# Mutations in a nanobody directed at an archaeal PIN domain protein

The target was a PIN domain protein from Archaea, and the binder was a 118-residue nanobody (VHH).

Target sequence: MPSGNTKFLLDTYAWIEYFRGSSKGEIVNDLIDSEIIYTSIISIAELSDKYYRENLSEEWQDRYRFIVSESYIIQLSMEIAQRSGTRKWKLREENEDIGLADAMIIETAIQKKLTLVSGDPHFENLDNLLFLK

Starting nanobody sequence: EVQLQASGGGLVQPGGSLRLSCAASGITFIINIMSWYRQAPGKQREVVATINSKGRTKYQDSVEGRFTISRDMAKNTVYLQMNSLKPEDTAVYFCNARSYYGGGREYWGQGTQVTVSS

Computed backbone of the complex, before any changes:
Amino acid sequence: MPSGNTKFLLDTYAWIEYFRGSSKGEIVNDLIDSEIIYTSIISIAELSDKYYRENLSEEWQDRYRFIVSESYIIQLSMEIAQRSGTRKWKLREENEDIGLADAMIIETAIQKKLTLVSGDPHFENLDNLLFLK
Amino acid sequence: EVQLQASGGGLVQPGGSLRLSCAASGITFIINIMSWYRQAPGKQREVVATINSKGRTKYQDSVEGRFTISRDMAKNTVYLQMNSLKPEDTAVYFCNARSYYGGGREYWGQGTQVTVSS
């Protein structure tokens, strides 16, 4: 477990595992309980899309309120937005499947000096990552 | 079995104070949010105050400045300090606990009556 002054950015994958109650989600549960947690506004958009598609719209409203109550929401600033396309291209040098939303979340973690928390295989080789196995 | 036990209600004169408490037992998981709700006769149950695991609070406008929610994380207990009570605060007060790991669980306590009258 990271300790001390580490601050964490939970990505969309991490939140999904948390609400799923998986073993990976248990790691996320421990972080939420004991650490300072951030969430990108992009993950809010992605979660709303996912849960609508899965016919979980009512559950999503309740989960959304929880995410906002338990984490600091980071907005998509101009600085993050204008650098995210370049970030995507650089990341795709190592993994062709990195999308723009992923790049925005990763850029957020970099600019805000947060440890990204994810189990997305596309991210496995990132610096400053808590990879969910 | 998860159980929420609310207590501290009673009859009080306008301007008086009461302190409600609600202890959660049978918990094997983290309670993320604890809340107080109230229901006056003929009215819908409404949220009065909420507090999360990090101590962030939110209040209904009509009680802000008069009521204070707090919690003891070690005891899984939530409190509602009610000051400057008014007759319109008369209601049955319910505590509520929510946990979100694994999709979400919600638990309700039995109500405790608060009556404010001269």

The site was largely helical. It combined the target's aromatic Tyr18, Phe19 and Phe66 with the acidic Glu26, Asp30, Asp33, Asp62 and Glu70. Residues are numbered sequentially along each chain, not by an antibody scheme.

All structures and binding outcomes reported here were computed rather than measured. Each mutant was compared with its parent, the best design up to that point.

## I33N + Y101S

The I33N + Y101S mutant probably bound much less strongly than the starting design. In the binder, CDR1 Ile33 had only grazed the target, but CDR3 Tyr101 had lain against target Tyr18, Gly21, Gly25, Glu26 and Asn29. The mutant had no reliable pose, plausibly because serine was too small to cover that patch, although I33N may have contributed.

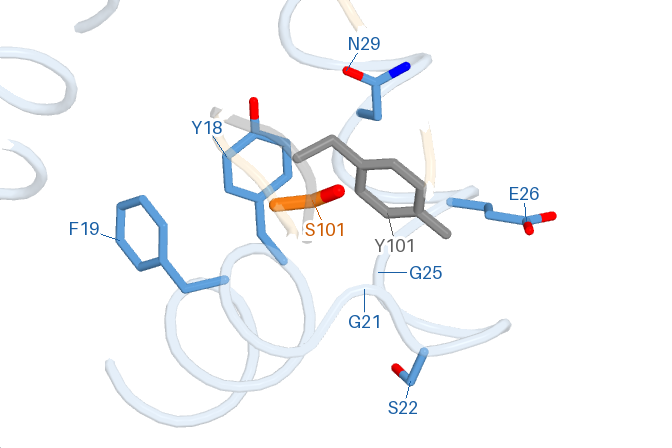
Y101S near target Tyr18, Gly21, Glu26 and Asn29, with the old side chain gray, the new one orange and target residues blue. In every panel, a dashed line is a polar contact in that particular model; some don't hold up in repeat predictions, and the text doesn't count them.

## Y101L + G104K

Y101L + G104K was predicted to be an improved binder and became the parent. Leu101 kept most of the tyrosine's packing but lacked its hydrogen bonds to the backbone of target Gly21 and Ser22. In CDR3, where Gly104 had made no stable contact, Lys104 formed a salt bridge with target Asp62. Binder Arg98 and Tyr100 lost their bonds to that aspartate, so lysine apparently took over as its partner. Neither mutation could be credited alone.

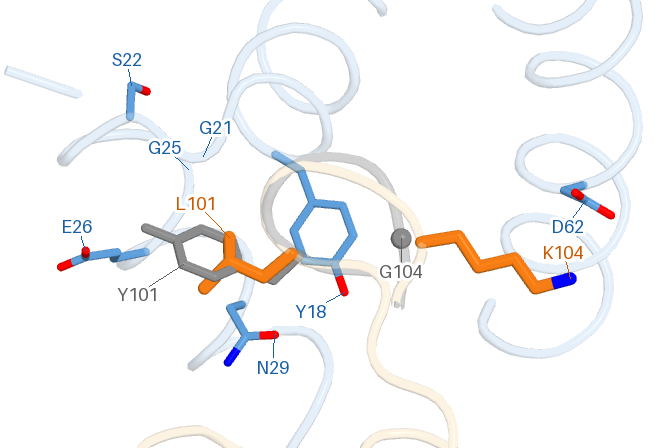
Y101L + G104K with target Tyr18, Gly25, Glu26, Asn29 and Asp62.

## Y100A + L101S

For Y100A + L101S, the computed change in binding was a large decrease. The parent's CDR3 Tyr100 had rested against target Tyr18 and Phe66, while Leu101 covered the neighbouring patch. No credible pose remained, suggesting that two small side chains buried too little surface to anchor the loop.

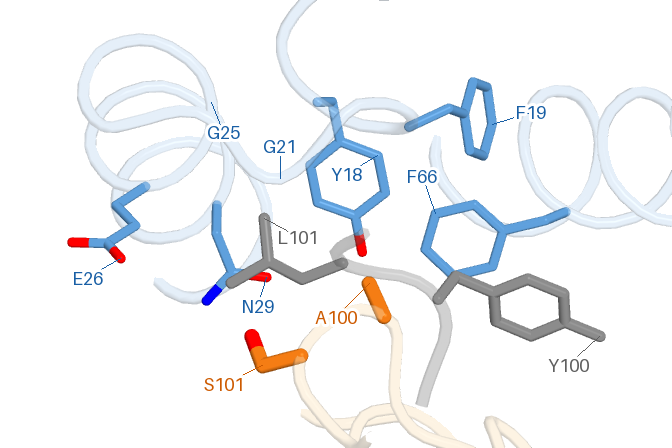
Y100A + L101S laid onto the parent's pose, near target Tyr18, Phe19, Asn29 and Phe66.

## F29Y + I30G

With F29Y + I30G, interaction with the target was predicted to be favoured, and both CDR1 mutations were carried forward. Phe29 had made no lasting contact, whereas Tyr29 lightly touched target Glu26. Gly30 gave up the isoleucine's packing against target Asp33. These contacts did not readily explain the gain.

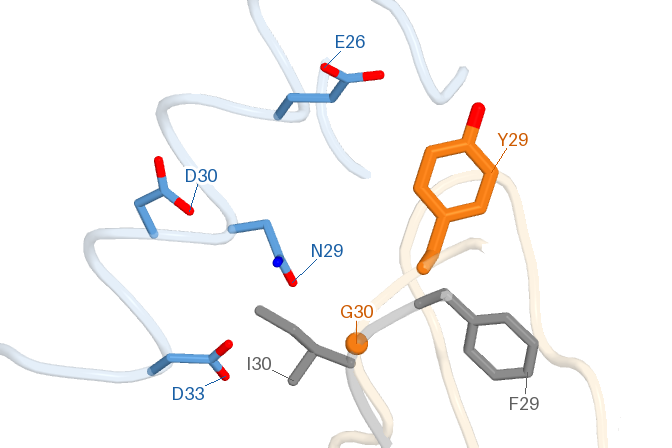
F29Y + I30G with target Glu26, Asn29, Asp30 and Asp33.

## K54Y + L101T

The K54Y + L101T mutant probably bound far more weakly, and the parent was kept. CDR2 Lys54 had hydrogen-bonded to the backbone of target Ile32 and Glu35 and lain against Asp33. Tyrosine removed a positive charge from this acidic region, while threonine shortened the packing side chain at binder position 101. Either could explain the absence of a dependable pose.

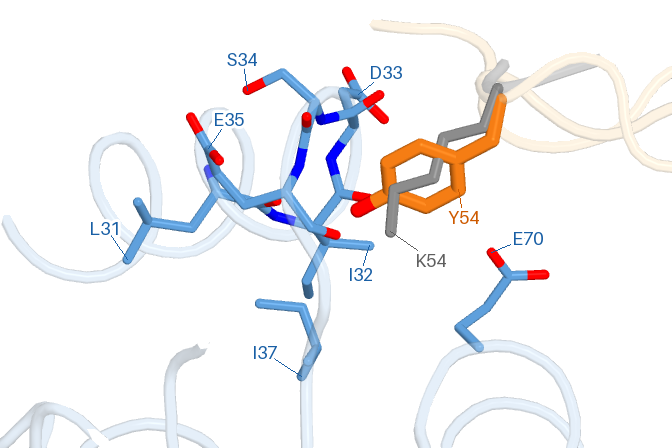
K54Y laid onto the parent's pose, near target Ile32, Asp33, Glu35 and Glu70.

## L101S + G102T

L101S + G102T was judged computationally to be a severely impaired binder. CDR3 Gly102 had formed a backbone-to-backbone hydrogen bond with target Tyr18, a close approach that threonine's branched side chain might obstruct. Serine also removed the bulk of binder Leu101, and the mutant could not be placed with confidence.

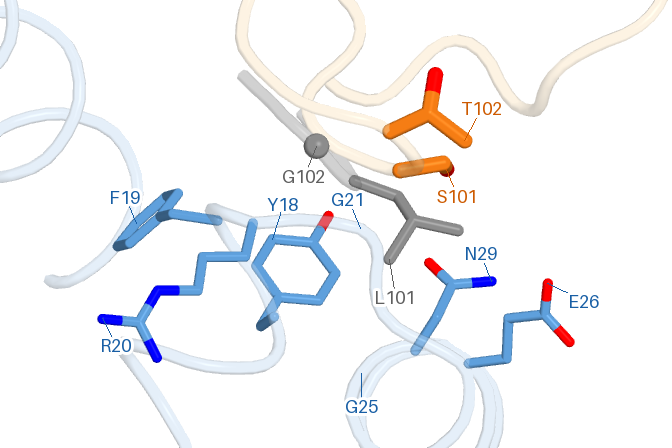
L101S + G102T with target Tyr18, Phe19, Gly21 and Asn29.

## L101M + K104Y

The predicted effect of L101M + K104Y was a steep fall in binding. Met101 covered the same target residues as leucine but lost the backbone hydrogen bond to Tyr18, and binder Tyr100 also left Tyr18. Tyr104 merely brushed target Asp62 and could not replace the salt bridge. New hydrogen bonds from CDR2 to the target backbone apparently did not compensate.

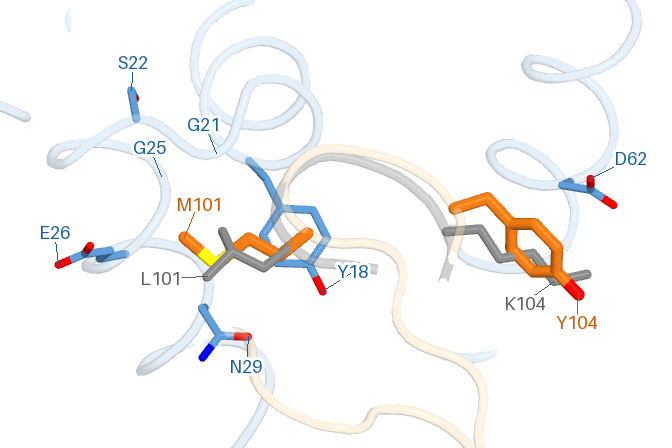
L101M + K104Y with target Tyr18, Gly25, Asn29 and Asp62.

## K54R + Y100V

Under K54R + Y100V, the modelled interaction was strongly disfavoured. The pose shifted, and Arg54 bonded to the backbone of target Glu70 in place of Ile32 and Glu35. Val100 kept contact with target Phe19 and Phe66 and reached Arg63, but lost Tyr18. Binder Asn32, Asn52 and Ser53 lost their hydrogen bonds to target Tyr18, Glu70 and Asp33, respectively, though Ser53 gained one to Glu70. Conserving charge and hydrophobicity thus seemed insufficient when shape changed.

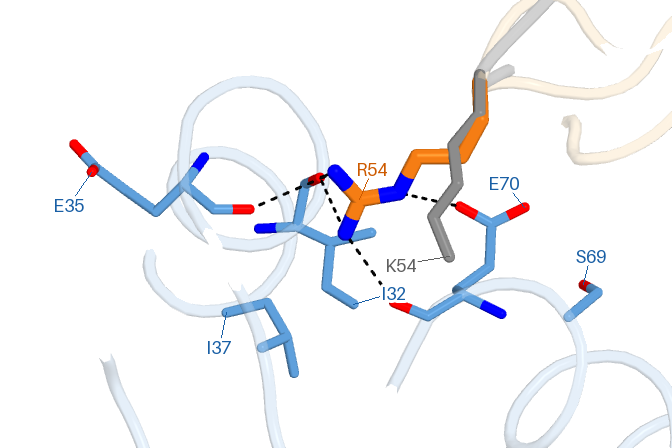
K54R with the parent laid onto the new pose, near target Ile32, Glu35, Ser69 and Glu70.

## N52D + L101D

The N52D + L101D mutant probably bound much less tightly. CDR2 Asn52 had hydrogen-bonded to target Glu70, and Leu101 had packed against target Glu26, among others. Each aspartate would therefore face a like charge, and repulsion may explain why no convincing pose emerged.

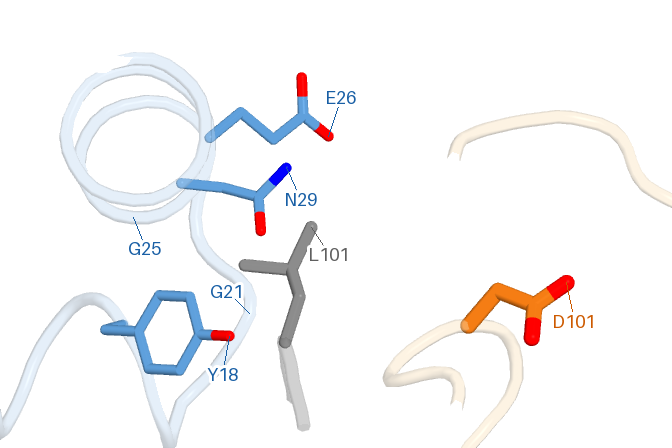
L101D laid onto the parent's pose, near target Tyr18, Gly25, Glu26 and Asn29.

## S53I

The S53I mutant was predicted to be a better binder and replaced the parent. In CDR2, Ser53 had hydrogen-bonded to target Asp33, whereas Ile53 packed against it. Binder Tyr29 also gained hydrogen bonds to target Asp30 and the backbone of Glu26. The gain belonged to this single mutation, perhaps because the larger side chain seated the neighbouring CDR1 more closely.

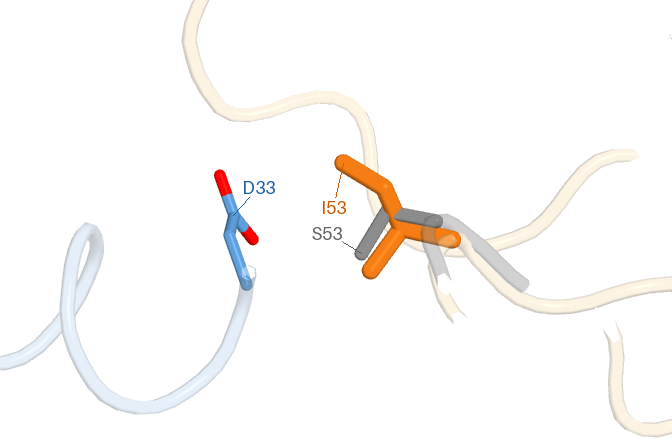
S53I beside target Asp33.

## G102D + G103R

For G102D + G103R, the calculated change was a large decrease in binding. The two CDR3 glycines had paired their backbone with that of target Tyr18 and Phe19. No trustworthy pose was found, possibly because side chains crowded this tight approach or restricted the loop's shape.

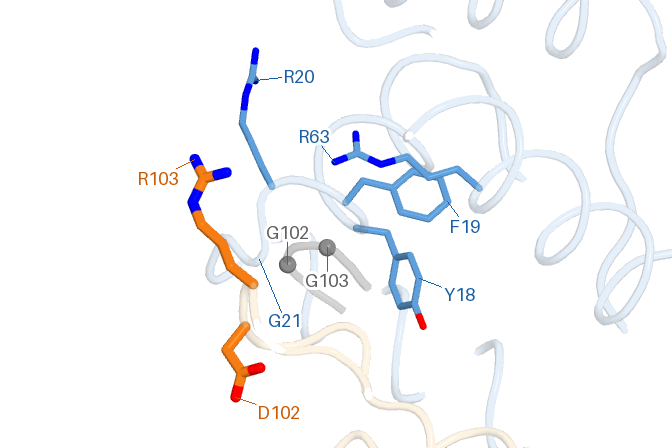
G102D + G103R laid onto the parent's pose, near target Tyr18, Phe19, Arg20 and Arg63.

## Y29D + N32D

With Y29D + N32D, association was expected to be heavily disfavoured. In CDR1, Tyr29 had hydrogen-bonded to target Glu26, Asn29 and Asp30, while Asn32 had bonded to target Tyr18 and lain against Phe66. The mutant had no well-defined pose. Added negative charge probably suited neither the acidic helix nor the aromatic surface.

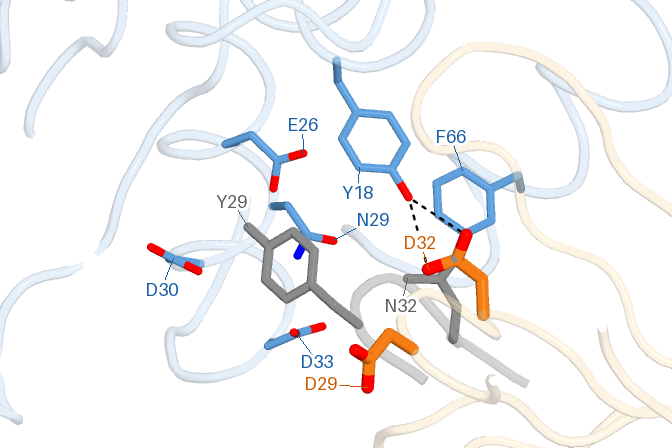
Y29D + N32D with target Tyr18, Glu26, Asp30 and Phe66.

## K54R + G102D

The K54R + G102D mutant probably bound far less strongly, and it could not be reliably positioned. Arginine may have fitted poorly where binder Lys54 met the backbone of target Ile32 and Glu35, or aspartate may have disturbed the pairing of binder Gly102 with target Tyr18. Neither mutation had been tested alone.

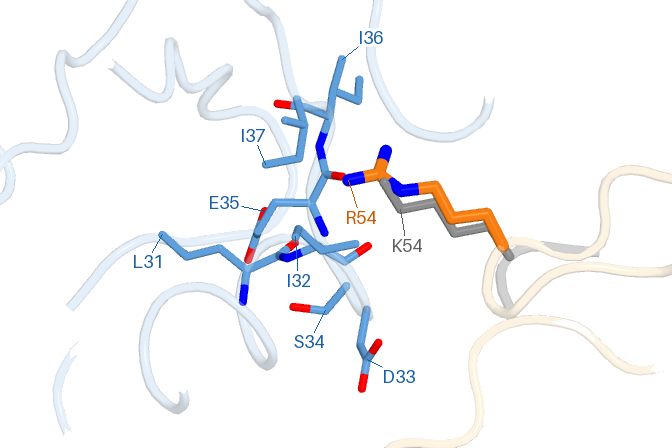
K54R laid onto the parent's pose, near target Ile32, Asp33 and Glu35.

## N52F + L101Y

N52F + L101Y was assessed as an impaired binder in the predictions. Phe52 still touched target Glu70 but could not hydrogen-bond to it. Tyr101 kept leucine's packing partners and restored hydrogen bonds to target Tyr18, Gly21 and Ser22. The lost bond to Glu70 was a plausible cause, although leucine might also have suited position 101 better.

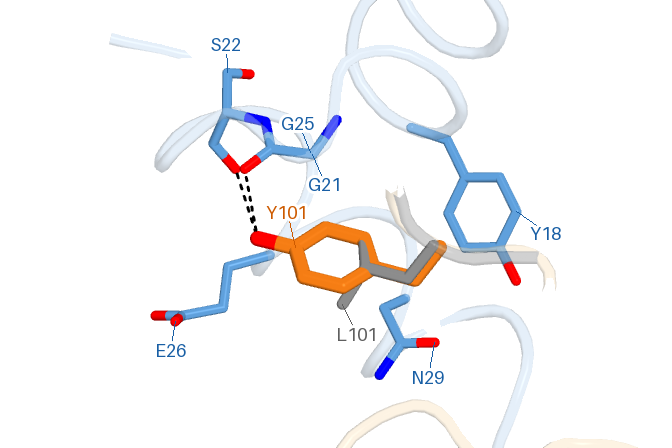
L101Y with target Tyr18, Gly21, Ser22 and Asn29.

## Y29F + G103Y

The computed change for Y29F + G103Y was a sharp drop in binding. Lacking the hydroxyl, Phe29 made no stable contact where Tyr29 had engaged target Glu26, Asn29 and Asp30. Tyr103 lost glycine's backbone bond to target Phe19 and scarcely touched it, and binder Leu101 left target Gly25. Both CDR1 and CDR3 thus appeared to loosen.

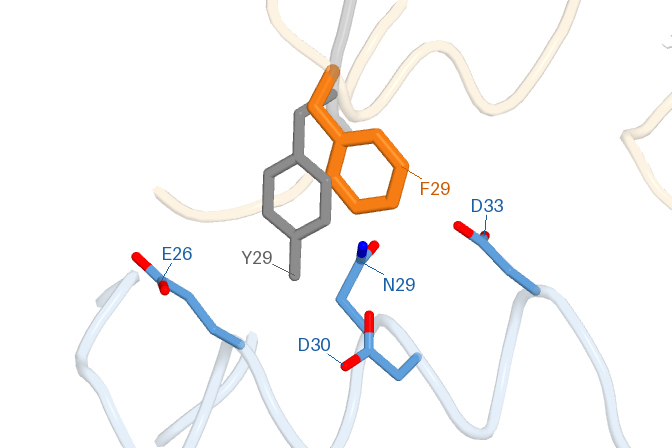
Y29F with target Glu26, Asn29, Asp30 and Asp33.

## The resulting design

The best design carried F29Y + I30G + S53I + Y101L + G104K. It was predicted to bind far better than the starting nanobody, with moderate confidence in the modelled interface.

Final sequence: EVQLQASGGGLVQPGGSLRLSCAASGITYGINIMSWYRQAPGKQREVVATINIKGRTKYQDSVEGRFTISRDMAKNTVYLQMNSLKPEDTAVYFCNARSYLGGKREYWGQGTQVTVSS

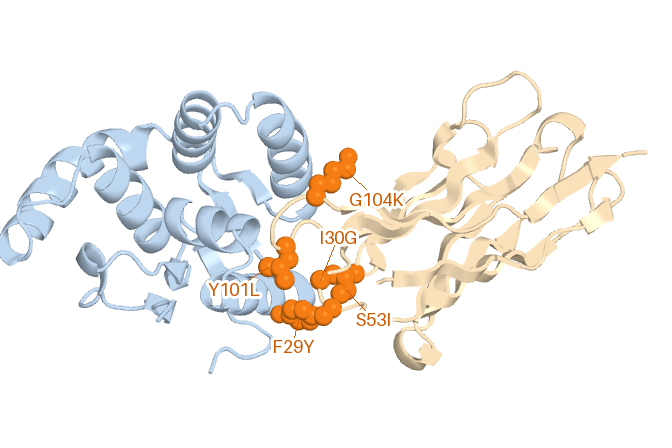
The whole final complex, with the target pale blue, the binder pale orange and side chains that differ from the start as orange spheres.

## What the predictions favoured at this site

In CDR3, the predictions favoured aromatic Tyr100 against target Tyr18 and Phe66, and a bulky hydrophobic residue at position 101, with leucine in the best design. Glycines at 102 and 103 allowed backbone pairing with target Tyr18 and Phe19, and Lys104 supplied a positive partner for target Asp62.

In CDR1, they favoured the hydroxyl-bearing Tyr29 toward target Glu26, Asn29 and Asp30, and neutral Asn32 toward target Tyr18. In CDR2, they favoured a hydrogen-bond donor, Asn52, at target Glu70, with Ile53 against target Asp33 and Lys54 reaching the nearby backbone.

They disfavoured added acidic residues, smaller side chains at binder positions 100 and 101, any side chain tested at 102 or 103, and replacement of either interface lysine. Except for S53I, these preferences were inferred from paired mutations.